The target was the bacterial large ribosomal subunit protein uL24: MFIKKGDKVVVITGKDKGKVGTVIEAQPKKDRVVVEGVNIIKKHVKNSQDAPQGGIVEKEAAIHVSNVMLQDPETGKPTRVGFETRDGKKVRISKKSGKEI

The starting design was an 80-residue helical minibinder: SEEDEREELDYLIYEALSILKHLYGERGGLSRREAYRAYEEFVEILGDDDDEDDPVFRRFLAEMNENFDAYYEDIKREFQ

Here is the predicted structure of the unmutated complex.
Amino acid sequence: MFIKKGDKVVVITGKDKGKVGTVIEAQPKKDRVVVEGVNIIKKHVKNSQDAPQGGIVEKEAAIHVSNVMLQDPETGKPTRVGFETRDGKKVRISKKSGKEI
Amino acid sequence: SEEDEREELDYLIYEALSILKHLYGERGGLSRREAYRAYEEFVEILGDDDDEDDPVFRRFLAEMNENFDAYYEDIKREFQ
Repeated sequence: MFIKKGDKVVVITGKDKGKVGTVIEAQPKKDRVVVEGVNIIKKHVKNSQDAPQGGIVEKEAAIHVSNVMLQDPETGKPTRVGFETRDGKKVRISKKSGKEI
Repeated sequence: SEEDEREELDYLIYEALSILKHLYGERGGLSRREAYRAYEEFVEILGDDDDEDDPVFRRFLAEMNENFDAYYEDIKREFQ
């Protein structure tokens, strides 16, 4: 999977189209990511040590990576990603700006 | 470099097909026309400024259009 935890992404389809967020969890075996502020669901949780009073909480649910593109660091727009070798290592670059992602 | 451009091309094709496969599964199938429209929408998102001079982008468009029927049939078979 190309997208990593910590990447900034733009949602390009679905109910959250246009939202920007940071990947807080990557699920490479499923091609899914959890993006901060994206795909918020209401989940009924039982009383537990993590939620002693229980009730309804909101949390980000995972989305398929096809729903997002990496964000260009200069323009904030979704961008195609290219590859370059810089200082002997391969890096990801934004095709919109040429900046390293 | 030529290797970097090939990797970029392969990734673009992978992304386009991943979008089509995901959408195909999500909607319980797509007609050829619906699949092609989804591909066009992805291309509209990718295309910014005059990227027509980008040889990798031009090759991506050419390969997708030349092989679209074959890709679509492969996707259909995957979900049968």

The site on the target combined strands, loops and a little helix. It offered nonpolar side chains (F2, I12, M69, V81, F83), polar ones (D31, H64, S66, T79) and a basic group (R80, K90, K95, K96). All structures and outcomes here were computed, with effects on binding inferred from predicted complexes rather than measured. The starting design, which had no reliable placement on the target, served as the current lead until a variant outranked it.

Trial 1 combined D4->H and E7->K in the binder's first helix with F57->L in its third, and the ranking held level. Neither version was placed with confidence, so no contacts could be compared.

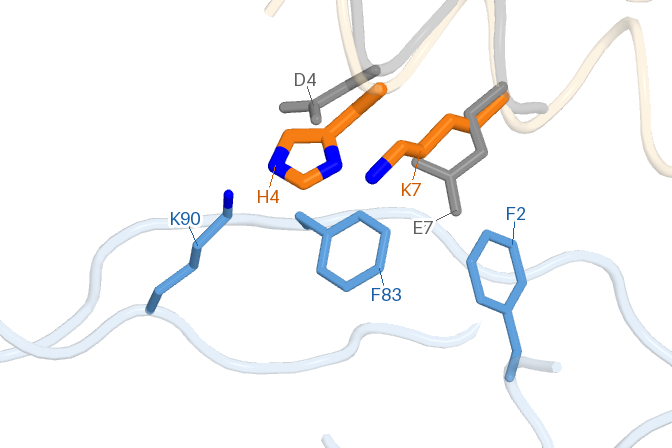
D4->H and E7->K (old side chains gray, new orange) with target F2, F83 and K90 (blue), the old binder laid onto the new pose. Only one of the repeated predictions is pictured each time, with dashes for its possible hydrogen bonds; some don't hold up in repeat predictions, and the text doesn't count them.

Trial 2, E7->A with F57->H, also ranked about the same. Trimming the glutamate and swapping the ring left the placement unresolved.

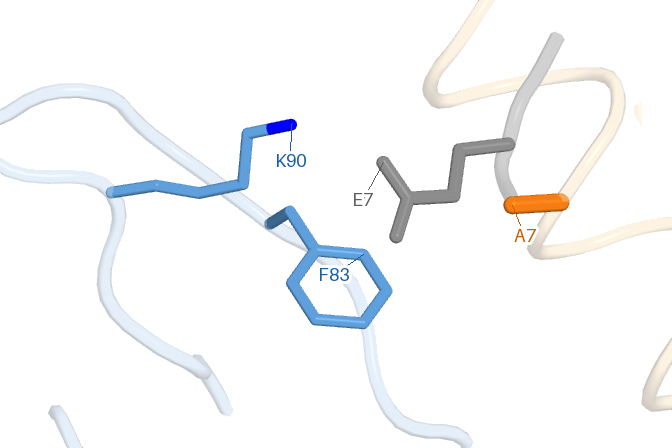
E7->A with target F83 and K90.

Trial 3 paired E8->P in the first helix with the loop mutation D51->N and ranked lower. Proline may have disturbed the helix, although there were no dependable contacts to consult.

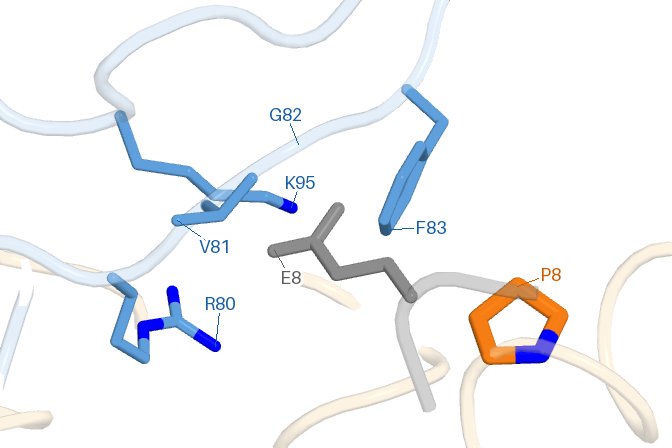
E8->P with target R80 to F83 and K95.

In trial 4, E8->L and the loop mutation D54->N sent computed binding down. Leucine suits helices, so helix breaking could not be a general explanation at position 8.

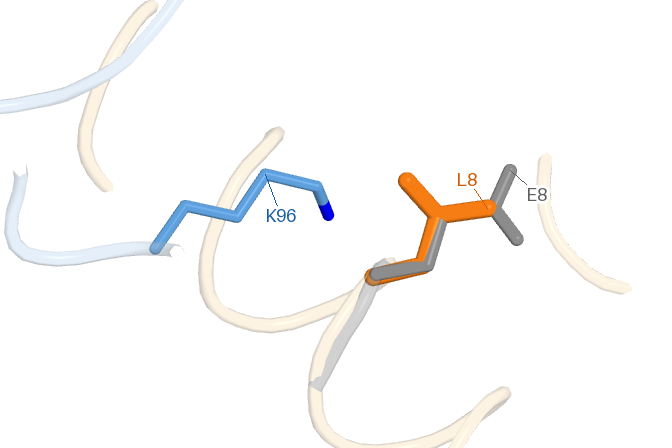
E8->L with target K96, the old binder laid onto the new pose.

Trial 5 made E8->M, L46->T and F57->Y, and the variant was expected to be a weaker binder. It again replaced E8, but also put a smaller, more polar residue in the second helix, and its uncertain placement left the cause open.

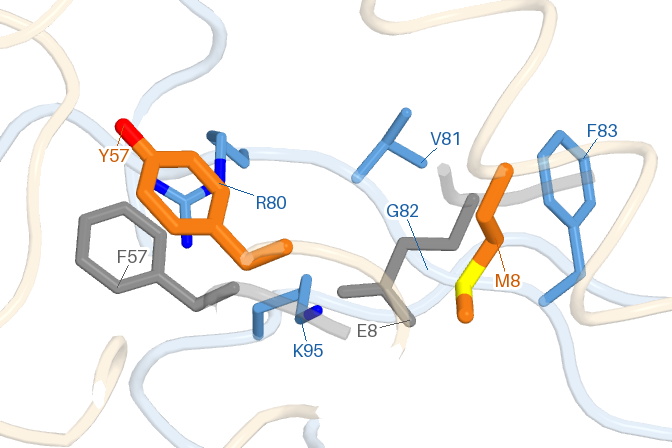
E8->M and F57->Y with target R80 to F83 and K95.

With S18->G and D54->N, trial 6 ranked lower. Glycine could have loosened the first helix, or the loop's lost charge could have mattered; the model was too uncertain to say.

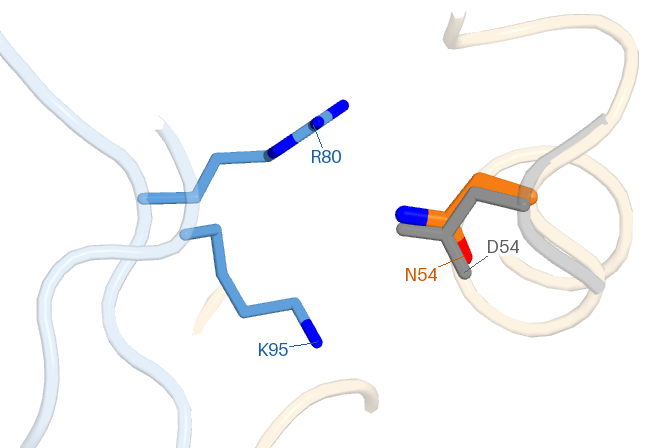
D54->N with target R80 and K95.

Trial 7, D4->S with E7->Q, made no appreciable difference. Neutralizing these first-helix acids did not settle the binder on the target.

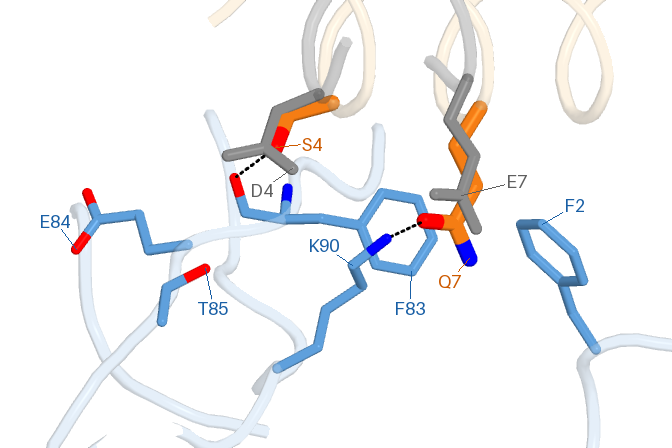
D4->S and E7->Q with target F2, F83 and K90.

Trial 8 introduced D48->H and D54->G, and computed binding fell. No trustworthy contacts explained it, but replacing D54 had become a recurring feature of lower-ranked variants.

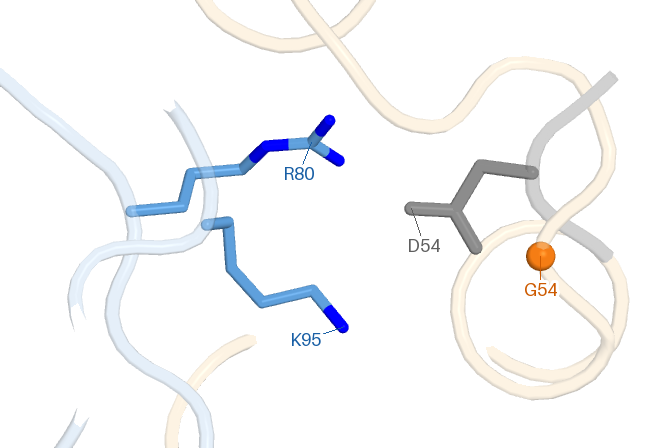
D54->G with target R80 and K95.

Trial 9 joined D4->N to G47->K and D48->S in the second helix, and the modelled interface improved. The binder now had a credible placement, with N4 resting against target F83 and hydrogen bonding to its backbone. K47 and S48 made no lasting target contact, though an indirect contribution remained possible. All three mutations were carried forward in the current lead.

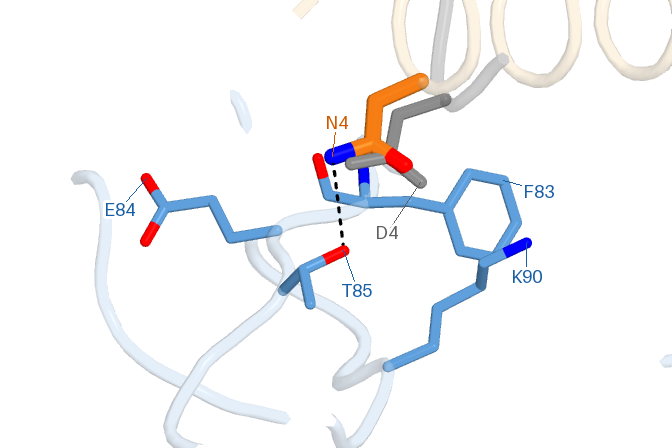
D4->N with target F83, E84, T85 and K90.

Trial 10, H22->L with D54->Y, ranked far lower. In the current lead, H22 on the first helix lay against target H64, and D54 formed salt bridges with target R80 and K95. The variant could no longer be placed reliably. Tyrosine cannot supply that charge pairing, a plausible cause, though losing the histidine may also have contributed.

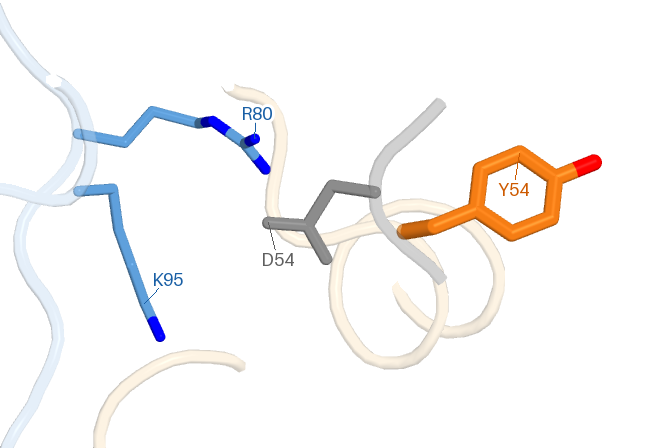
D54->Y with target R80 and K95.

Under E8->H, D51->N and D54->S in trial 11, the modelled interface deteriorated. E8 and D54 had each paired with target R80 and K95, and D51 with R80. Removing these acids together probably weakened the attraction to the basic patch, and the placement became uncertain.

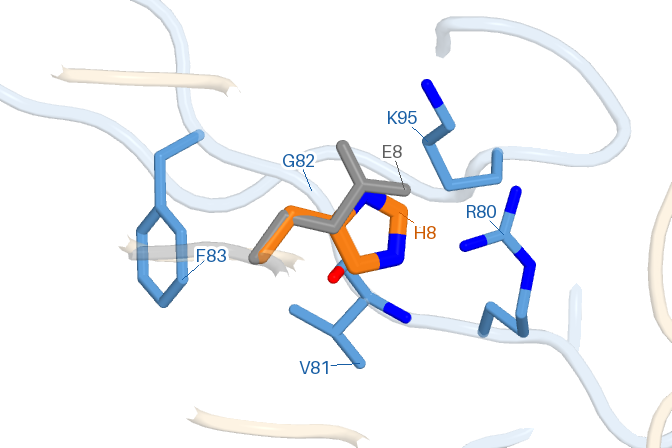
E8->H with target R80 to F83 and K95, the variant laid onto the earlier design's pose.

Trial 12 made E7->Y and E8->A, leaving computed binding about level. The salt bridges from E7 to target K90 and from E8 to target R80 and K95 disappeared. Y7 still leaned on target F83 and K90, A8 met F83, and binder Y14 gained contacts with target M1, D31 and V65. These may have offset the lost charges, so E8 was not indispensable. Neither mutation was kept.

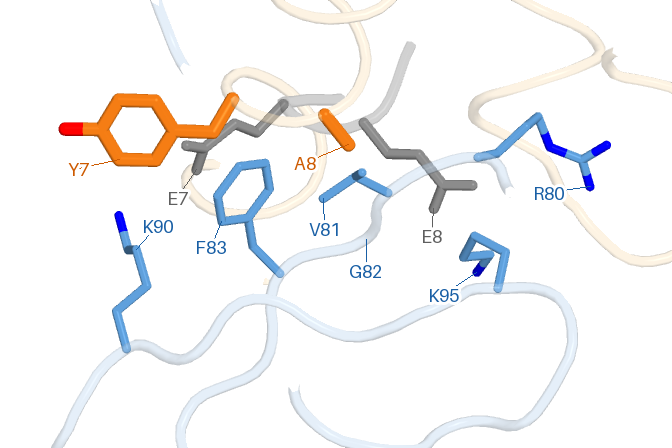
E7->Y and E8->A with target R80, F83, K90 and K95.

Trial 13 changed the binder loop with D49->A and D50->G, and the design ranked far higher. Neither aspartate had held a steady contact. A49 now sat against target T79 and used its backbone to hydrogen bond with T79 and the backbone of R80, while G50 only grazed target R80, K95 and K96. The backbones of binder L46 and S48 gained hydrogen bonds to target R80 and K96, respectively, and binder F42 reached target I12.

Binder D51 and D54 meanwhile lost their salt bridges to target R80. Smaller, uncharged residues apparently let the loop fit backbone against backbone, which seemed to outweigh those losses. Both mutations entered the current lead, their separate shares unknown.

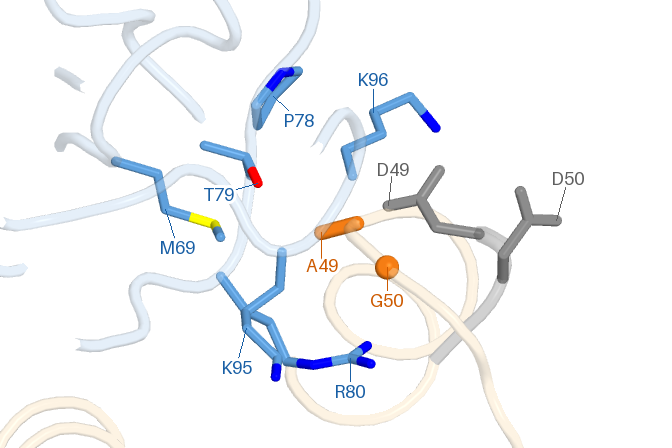
D49->A and D50->G with target T79, R80, K95 and K96, the old binder laid onto the new pose.

In trial 14, E15->Q and H22->N in the first helix gave what was expected to be a stronger binder. Position 15 only brushed target M69 before and after, and N22 exchanged the histidine's packing on target H64 for glancing contact with H64 and S66. These contacts did not explain the gain. The variant became the current lead.

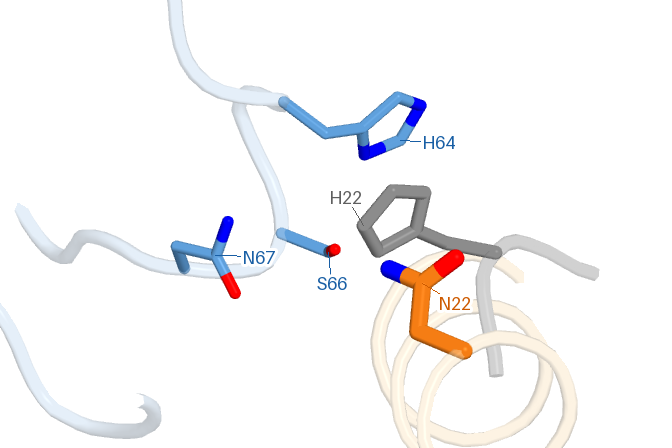
H22->N with target H64, S66 and N67.

Trial 15, N4->D with E7->L, lowered computed binding. D4 stayed on target F83 and formed a salt bridge with K90, but L7 lost the glutamate's hold on both. Binder E8 also stopped packing against target G82 and K95, and binder L12 left target R80. New salt bridges from E8 and D54 to that arginine apparently failed to make up for the looser helix packing.

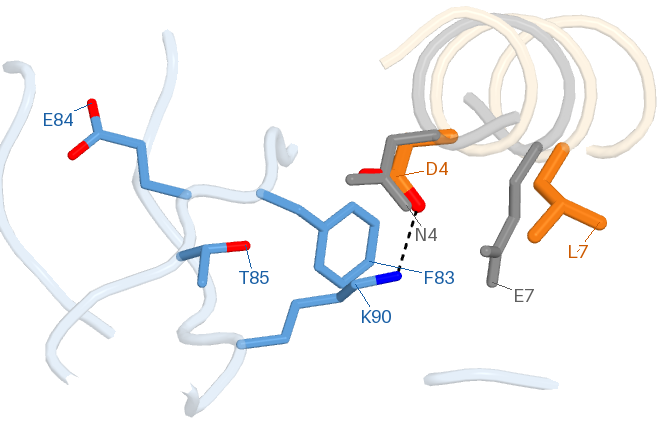
N4->D and E7->L with target F83 and K90.

Trial 16 brought S18->Y, I19->S and A49->T together, and the modelled interface worsened. Y18 packed more fully against target H64 and S66, and T49 kept the backbone hydrogen bonds while reaching target M69 and P78. However, S19 retained little of the isoleucine's contact with target S66, and binder F42 came off target I12. The bulkier residues may have gained contacts at the expense of the fit elsewhere.

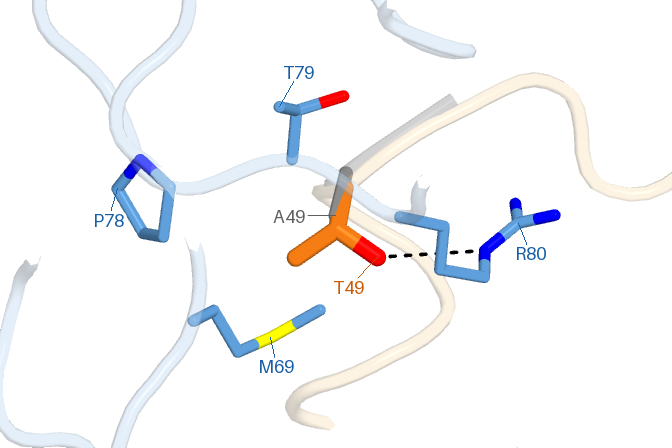
A49->T with target M69, P78, T79 and R80.

After F42->L and F57->Y in trial 17, the ranking was essentially unchanged. The smaller L42 only skimmed target I12, Y57 lay on target R80 as phenylalanine had, and binder I19 picked up target T13. Either ring seemed to suit the arginine, and the current lead stayed.

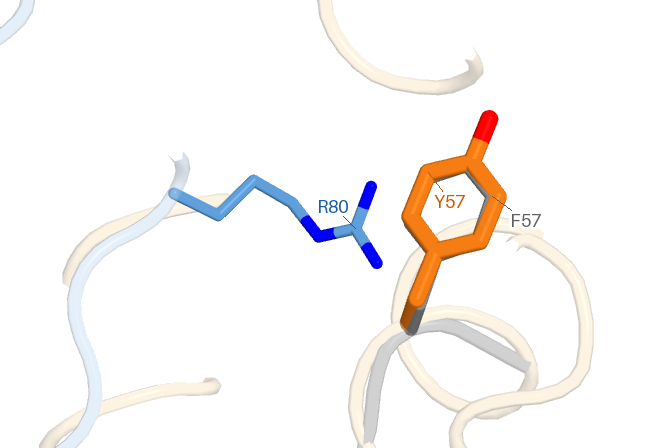
F57->Y with target R80.

Trial 18 made E8->L, L12->I and I19->V, and ranked lower. L8 packed along target V81 to F83 but lost the salt bridge to K95. Binder I12 lacked the leucine's contact with target R80, and the shorter V19 scarcely reached target S66. Any of these losses might have been responsible, despite added polar contacts to target R80 and K90.

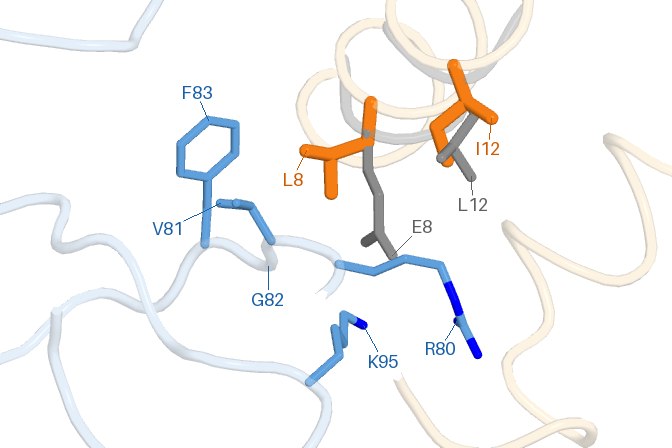
E8->L and L12->I with target R80 to F83 and K95.

The best design came from trial 14 and ranked far above the start, carrying D4->N, E15->Q, H22->N, G47->K, D48->S, D49->A and D50->G: SEENEREELDYLIYQALSILKNLYGERGGLSRREAYRAYEEFVEILKSAGDEDDPVFRRFLAEMNENFDAYYEDIKREFQ

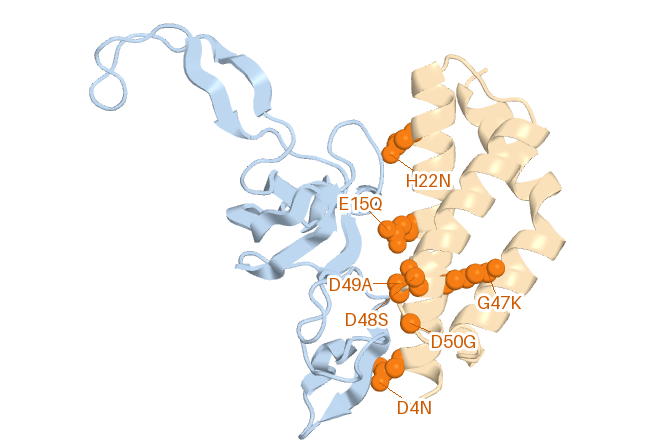
The final complex, with the target pale blue, the binder pale orange and side chains that differ from the start as orange spheres.

The predictions favored a binder that met this basic site with a close-fitting backbone and selectively placed acids. The largest gain came with small, uncharged residues at 49 and 50, and in the final model the backbones of L46, S48, A49 and D51 hydrogen bonded to the patch formed by target T79, R80 and K96. Acids remained where they had partners: E8 and D54 with target K95, and the more replaceable E7 with target K90.

Around these, the favored design set a neutral amide, N4, on target F83, with tyrosines Y11 and Y14 at target F2 and D31. Sizeable nonpolar side chains supplied further packing: L12, L46 and an aromatic residue at 57 against target R80, F42 and I45 against target I12, and I19 against target S66.

The predictions argued against replacing D54, shortening I19, or giving up E8 without compensating contacts, although each of these changes was only tried alongside others. Extra salt bridges to target R80 did not ensure stronger predicted binding when packing was lost elsewhere.